# Minibinder variants against a PhiE125 gp8 family phage protein

The target was a PhiE125 gp8 family phage protein from Stappiaceae, or possibly one domain of it.

Target sequence: MLRPKRILAPTETPVTVEDAKCHLRVSSSEEDALIAGLIDTAVDSFDGRAGILGRCLVWQTWKAWYHGFPCGRSVRLPFPDVDAASVVVRYLDTTATEQTFPANGFNVFEDTSGAYLLRHLEGLWPATCDRPDAVSVEFQAGFGSAAEVPGPLKSAILLLVGHLYENREAVTQGARAGEMPLGAMHLAGPYRVRRL

Starting minibinder, 81 residues: SGIYVRFKNKAGGVLDFSPYVEELQKEVDKFKNEKDFKKWLKKILKRIEKDIKKDPSLSDVNMKDIAAMFMEQYEEFLANR

Modelled complex:
Amino acid sequence: MLRPKRILAPTETPVTVEDAKCHLRVSSSEEDALIAGLIDTAVDSFDGRAGILGRCLVWQTWKAWYHGFPCGRSVRLPFPDVDAASVVVRYLDTTATEQTFPANGFNVFEDTSGAYLLRHLEGLWPATCDRPDAVSVEFQAGFGSAAEVPGPLKSAILLLVGHLYENREAVTQGARAGEMPLGAMHLAGPYRVRRL
Amino acid sequence: SGIYVRFKNKAGGVLDFSPYVEELQKEVDKFKNEKDFKKWLKKILKRIEKDIKKDPSLSDVNMKDIAAMFMEQYEEFLANR
Repeated sequence: MLRPKRILAPTETPVTVEDAKCHLRVSSSEEDALIAGLIDTAVDSFDGRAGILGRCLVWQTWKAWYHGFPCGRSVRLPFPDVDAASVVVRYLDTTATEQTFPANGFNVFEDTSGAYLLRHLEGLWPATCDRPDAVSVEFQAGFGSAAEVPGPLKSAILLLVGHLYENREAVTQGARAGEMPLGAMHLAGPYRVRRL
Repeated sequence: SGIYVRFKNKAGGVLDFSPYVEELQKEVDKFKNEKDFKKWLKKILKRIEKDIKKDPSLSDVNMKDIAAMFMEQYEEFLANR
């Protein structure tokens, strides 16, 4: 599987600027843009491929690429919490022409390691050209809207926002995991995808 | 770690196979061959089919696909013992 890419970002954050202002005990609107940026930074520490959880928070659309279909019946997806109705499977046939694999040709399953597609027993995976991106899967993943994001994860985000707010000049891209408050890690830990 | 396997229907229905996969894990060493497994599987599929009939959101579930999932789990358990 090649590195998956986010195709459609979430349309909302798990927590709002007002949620964060309540947590920070800030009543003024003068820092709303700063706080919104801190929320985005904090969310990026947990959300999607770049986050520490190995899962998506609010509904978002991703695309993954594969060299071909497997010898077996299962195609592993990069995240759990997949909306089964959203899954689109495409492939490049032996002439490198893009085709769509029928939605009624597979089902979506989920186990401890995440989601996978399972083709029907009586079906066959089609032949593909020999390319590292010959097969692609687009899918929506997440807990749902902001309301469906688990409370402990919202609390972890708010704790990190508080940490970043106190240290506004210390924010660096390389230090997110190393600067994560222990309380935030404790709240988020149960939601990390296990890869055994 | 705990065993967790769910089917997600495109209509939004969810069928949780975790208890049945846990049963399989406990029984896998008792099967003498694949024929014993398939006999056990027929019984499990009847129980699952009854549960499917109780939930209108699962009306389009294909029992052959469920059987295929259990066959894959059985083969994985054999490979890992």

The site comprised target strand residues Asn107 to Glu110, Tyr116 and Leu118, together with nearby loops and helical segments. All structures and binding effects described here were computed, and none was measured. Each trial mutated the working design, the best binder so far, and was compared with it.

## 1. R6H

Binder Arg6, in the first strand, shared a backbone hydrogen bond with target Glu110. With histidine, predicted binding was weaker. The complex could not be modelled reliably, so the cause remained unclear.

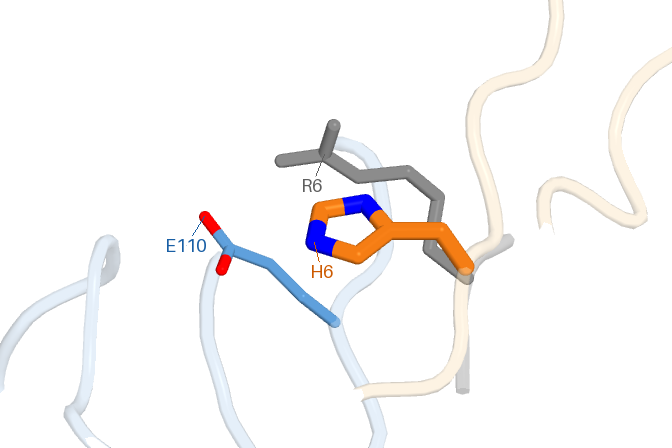
R6H beside target Glu110, with the old side chain in gray, the new one in orange and the target in blue. Only one of the repeated predictions is pictured each time, with dashes for its possible hydrogen bonds; the text goes by what most predictions agree on, which may be fewer bonds.

## 2. D65N

Binder Asp65, in the third helix, hydrogen-bonded to target Asn107 and His120 and lay against the latter. Asparagine was predicted to be tolerated, without gain, and was not kept. It retained both bonds, as its similar shape would allow, and added one to the backbone of target Leu118, while binder Met69 lost contact with that leucine.

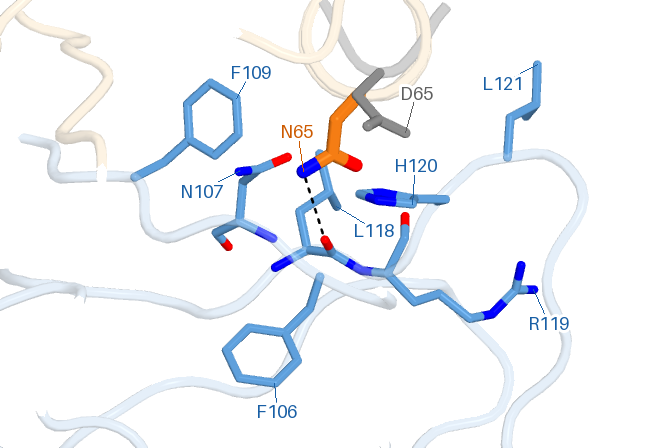
D65N with target residues including Asn107, Leu118 and His120.

## 3. K10F

Binder loop residue Lys10 rested against target Ala84, Ala85 and Ala103 and hydrogen-bonded to the backbone of Ala103 and Phe106. Phenylalanine was disfavored by the calculation. No reliable binding geometry emerged, but the ring's inability to donate hydrogen bonds may have mattered.

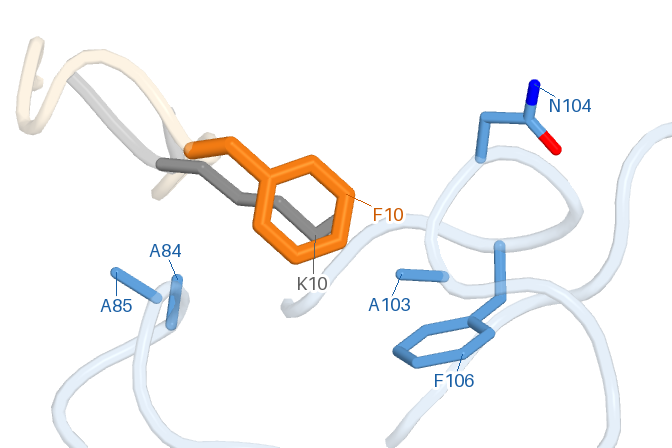
K10F with target residues including Ala84, Ala85, Ala103 and Phe106.

## 4. A68L

Binder Ala68, in the third helix, touched target Leu121 and hydrogen-bonded through its backbone to target Arg73. The leucine variant was predicted to bind more weakly. Its placement was uncertain, leaving crowding by the larger side chain as only a possible cause.

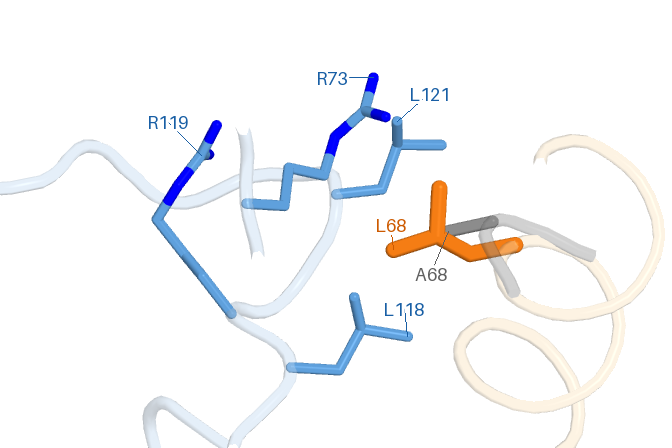
A68L among target Arg73, Leu118, Arg119 and Leu121.

## 5. Y4N

Binder loop residue Tyr4 lay along target Glu110, Asp111 and Thr112, hydrogen-bonding to Glu110 and, backbone to backbone, to Thr112. Asparagine was predicted to be damaging. There was no dependable model of the complex, though the small amide probably could not replace the ring's broad contact.

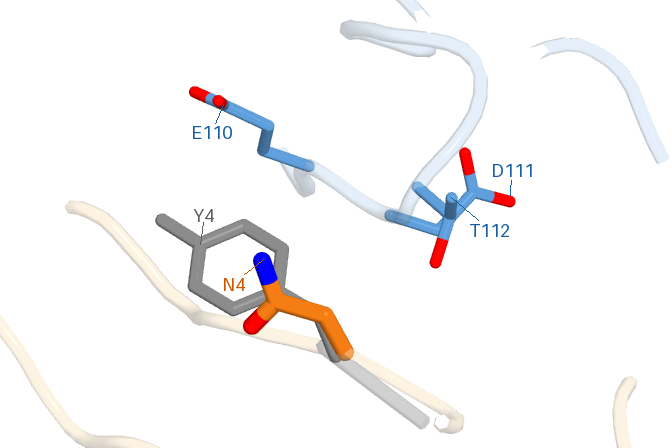
Y4N beside target Glu110, Asp111 and Thr112.

## 6. V5F

Binder loop residue Val5 only grazed target Phe109, Glu110, Asp111 and Tyr116. Phenylalanine was expected to hurt binding, and the starting sequence remained the working design. The variant could not be placed with confidence; a rigid ring may have been hard to accommodate.

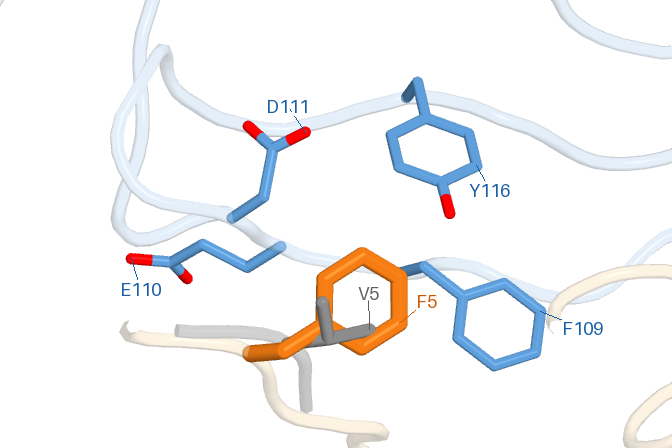
V5F with target Phe109, Glu110, Asp111 and Tyr116.

## 7. D65G

This mutation removed the side chain of binder Asp65, which hydrogen-bonded to target Asn107 and His120. The variant was predicted to bind more tightly and became the working design. Gly65 made only faint contact, but binder Lys64 now lay against target His120, and binder Ala68 against target Leu118. Since asparagine had brought no gain, removing bulk probably mattered more than removing charge.

Farther away, binder Lys10 met target Asp83, binder Phe7 left target Asn107 and Phe109, and binder Lys8 lost its backbone bond to target Val108.

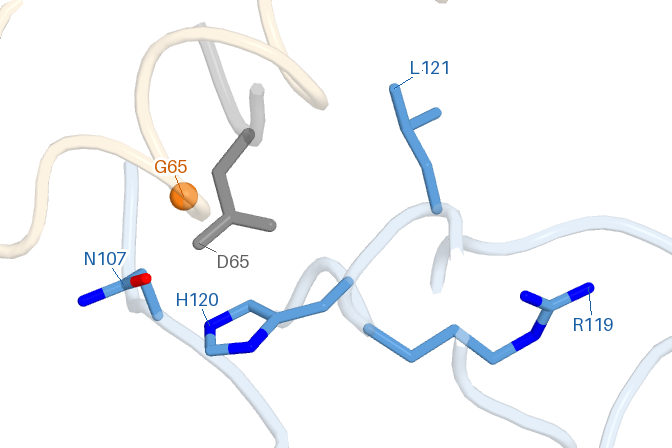
D65G with target Asn107, Arg119, His120 and Leu121.

## 8. K10Y

In the working design, binder Lys10 leaned on target Asp83. Predicted binding was weaker with tyrosine, which scarcely reached that aspartate, although binder Lys64 gained a salt bridge to target Glu122. Together with K10F, this suggested that a flexible, positive side chain suited the position better than a ring.

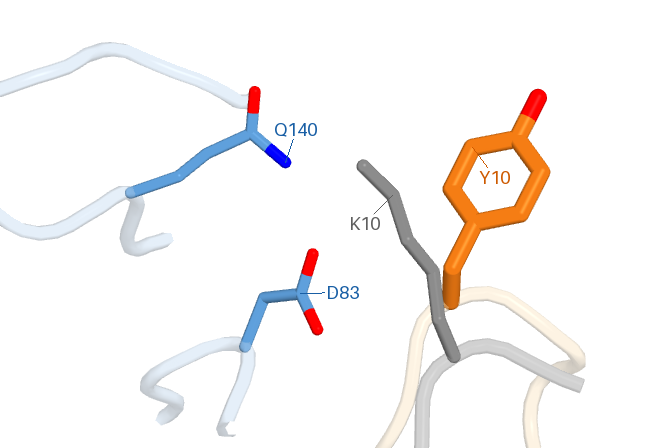
K10Y near target Asp83 and Gln140.

## 9. E75Q

Binder Glu75, in the third helix, formed a salt bridge with target Arg73. Glutamine left predicted binding about the same and was not adopted. It made no lasting target contact, suggesting that the bridge contributed little.

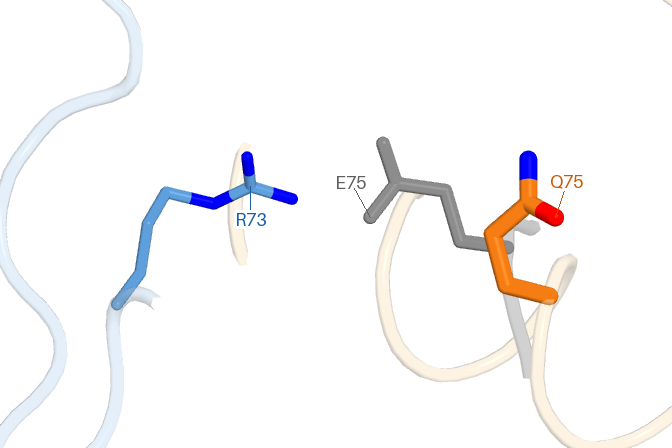
E75Q near target Arg73.

## 10. F7Y

Binder Phe7, in the first strand, now sat against target Ala84. Tyrosine was favored by the calculation and joined D65G in the working design. The ring kept its contact, while binder Lys8 gained a backbone bond with target Ala84 and binder Lys10 a hydrogen bond to target Gln140. The added hydroxyl had no evident partner, so the benefit may have been indirect.

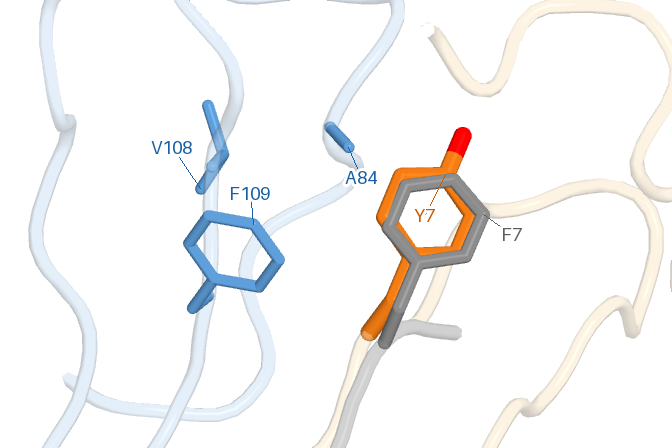
F7Y with target Ala84, Val108 and Phe109.

## 11. F17L

Binder Phe17, in the first helix, pressed against target Phe109. The leucine variant was predicted to bind far more tightly, and the mutation was carried forward. Leu17 still touched Phe109, while binder Tyr7 moved from target Ala84 onto Phe109 and Asn107, hydrogen-bonding to the latter. Binder Lys8 lost its bonds to target Asp81 and Ala84. The smaller leucine plausibly made room for the tyrosine against the target strand.

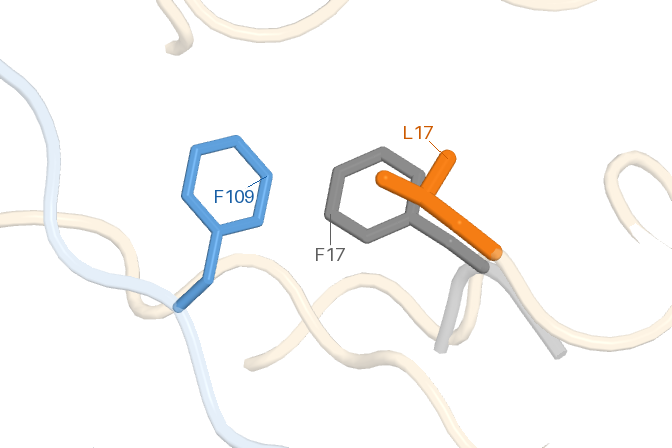
F17L beside target Phe109.

## 12. R6Q

Binder Arg6 now held target Glu110 through both a backbone hydrogen bond and a salt bridge. Predicted binding was essentially unchanged with glutamine, and arginine stayed. Only the backbone bond survived, so the charge appeared dispensable. The earlier histidine result may have reflected shape, although it arose in a different background.

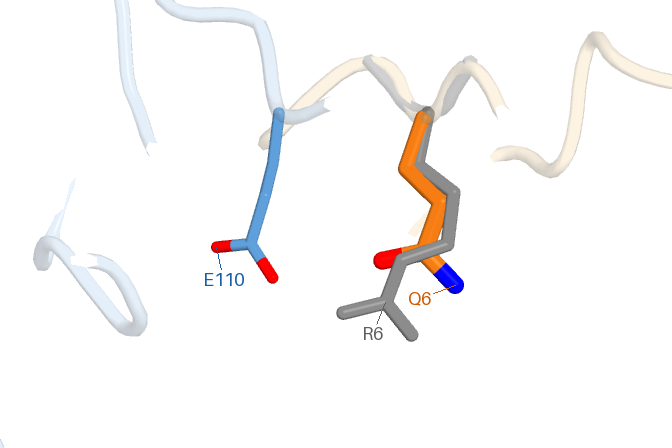
R6Q beside target Glu110.

## 13. V5E

Binder Val5 lightly brushed target Phe109, Glu110 and Tyr116. Glutamate was predicted to be roughly neutral and was not retained. It lay against target Tyr116 and hydrogen-bonded to it, but also approached the negative charge of target Asp111, so the effects may have cancelled. Its flexibility perhaps allowed a fit that phenylalanine could not achieve.

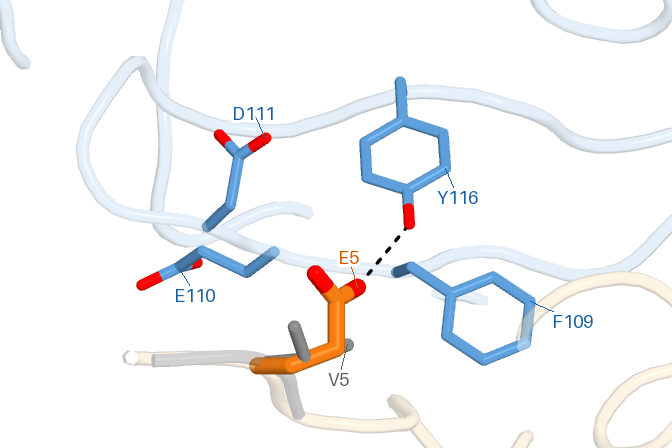
V5E with target Phe109, Glu110, Asp111 and Tyr116.

## 14. M69L

Binder Met69, in the third helix, contacted target Phe109. The calculation showed no clear preference for leucine, and methionine remained. Leu69 touched both Phe109 and target Leu118, while binder Glu72 lost its packing against target Arg73. Either hydrophobic side chain apparently served this patch.

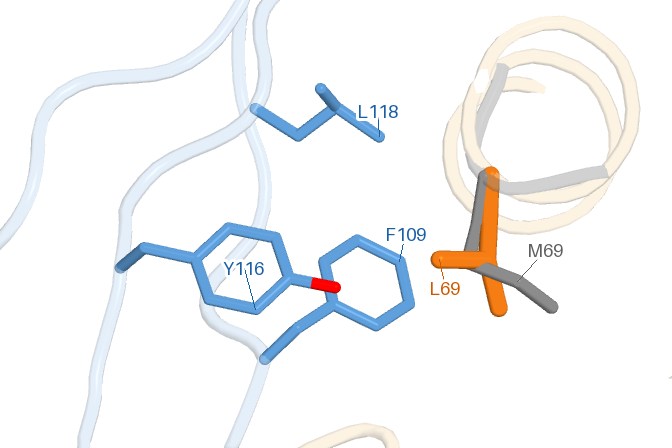
M69L with target Phe109, Tyr116 and Leu118.

## 15. N9E

Binder Asn9, in the first strand, made only marginal contact with target Ala84. With glutamate, predicted binding was far weaker. Glu9 found no stable partner and the binder shifted: its Tyr4 left target Asp111 and Thr112 and replaced its Arg6 in backbone pairing with target Glu110. Repulsion from target Asp81 or Asp83 was conceivable, but the contacts did not establish a cause.

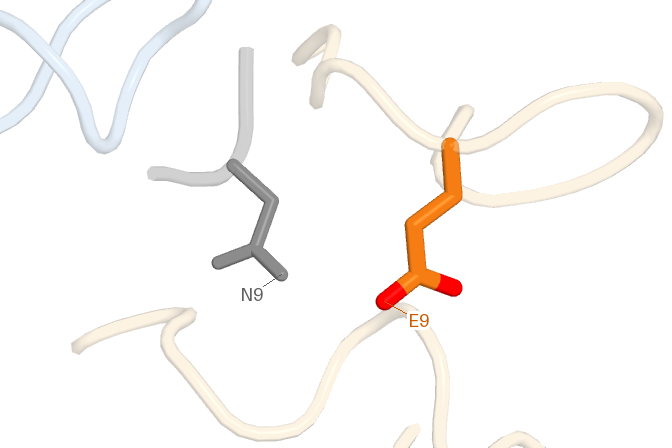
N9E with the old binder laid onto the new pose and no target residue close enough to draw.

## 16. E72K

Binder Glu72, in the third helix, touched target Leu118 and Arg73 and formed a salt bridge with the arginine. The charge reversal was predicted to be tolerated, without gain, and was not kept. Lys72 lay along target Tyr116 and Leu118, and the backbone of binder Ala68 hydrogen-bonded to Arg73, possibly offsetting the lost bridge.

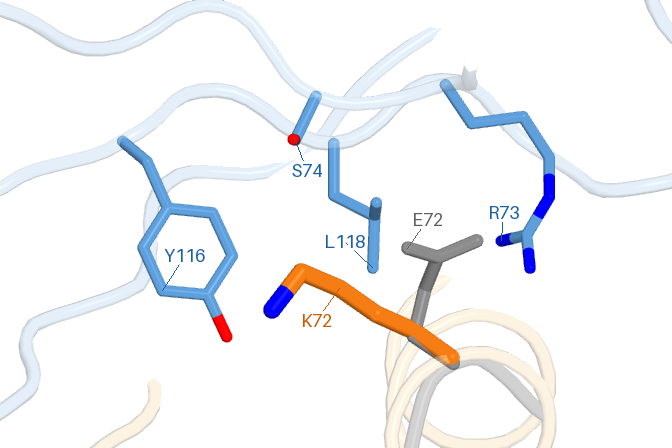
E72K with target Arg73, Ser74, Tyr116 and Leu118.

## Final design

The best design carried F7Y, F17L and D65G. It was predicted to bind far more tightly than the start, with a confidently modelled interface.

Final sequence: SGIYVRYKNKAGGVLDLSPYVEELQKEVDKFKNEKDFKKWLKKILKRIEKDIKKDPSLSDVNMKGIAAMFMEQYEEFLANR

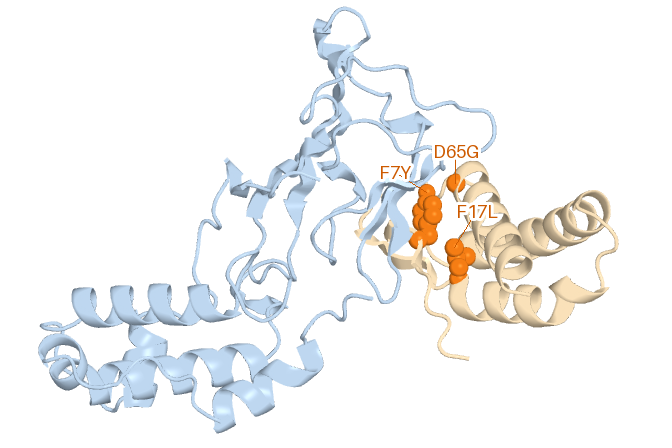
The final complex, with the target in pale blue, the binder in pale orange and side chains that differ from the start as orange spheres.

## What the target wants from a binder

The predictions favored a binder strand whose positions 6 and 8 paired through the backbone with target Glu110 and Val108, flanked by a broad tyrosine ring at binder position 4 and a flexible lysine at 10. Around target Phe109, they preferred a hydrogen-bonding tyrosine at binder position 7 and leucine over phenylalanine at 17, and accepted methionine or leucine at 69. Small residues, glycine at 65 and alanine at 68, suited the helix face meeting target Leu118, His120 and Leu121.

Salt bridges from binder positions 6, 72 and 75 each appeared dispensable when changed singly. In the backgrounds tested, the calculation disfavored asparagine at 4, phenylalanine at 5, histidine at 6, aromatic rings at 10, leucine at 68 and, most strongly, glutamate at 9.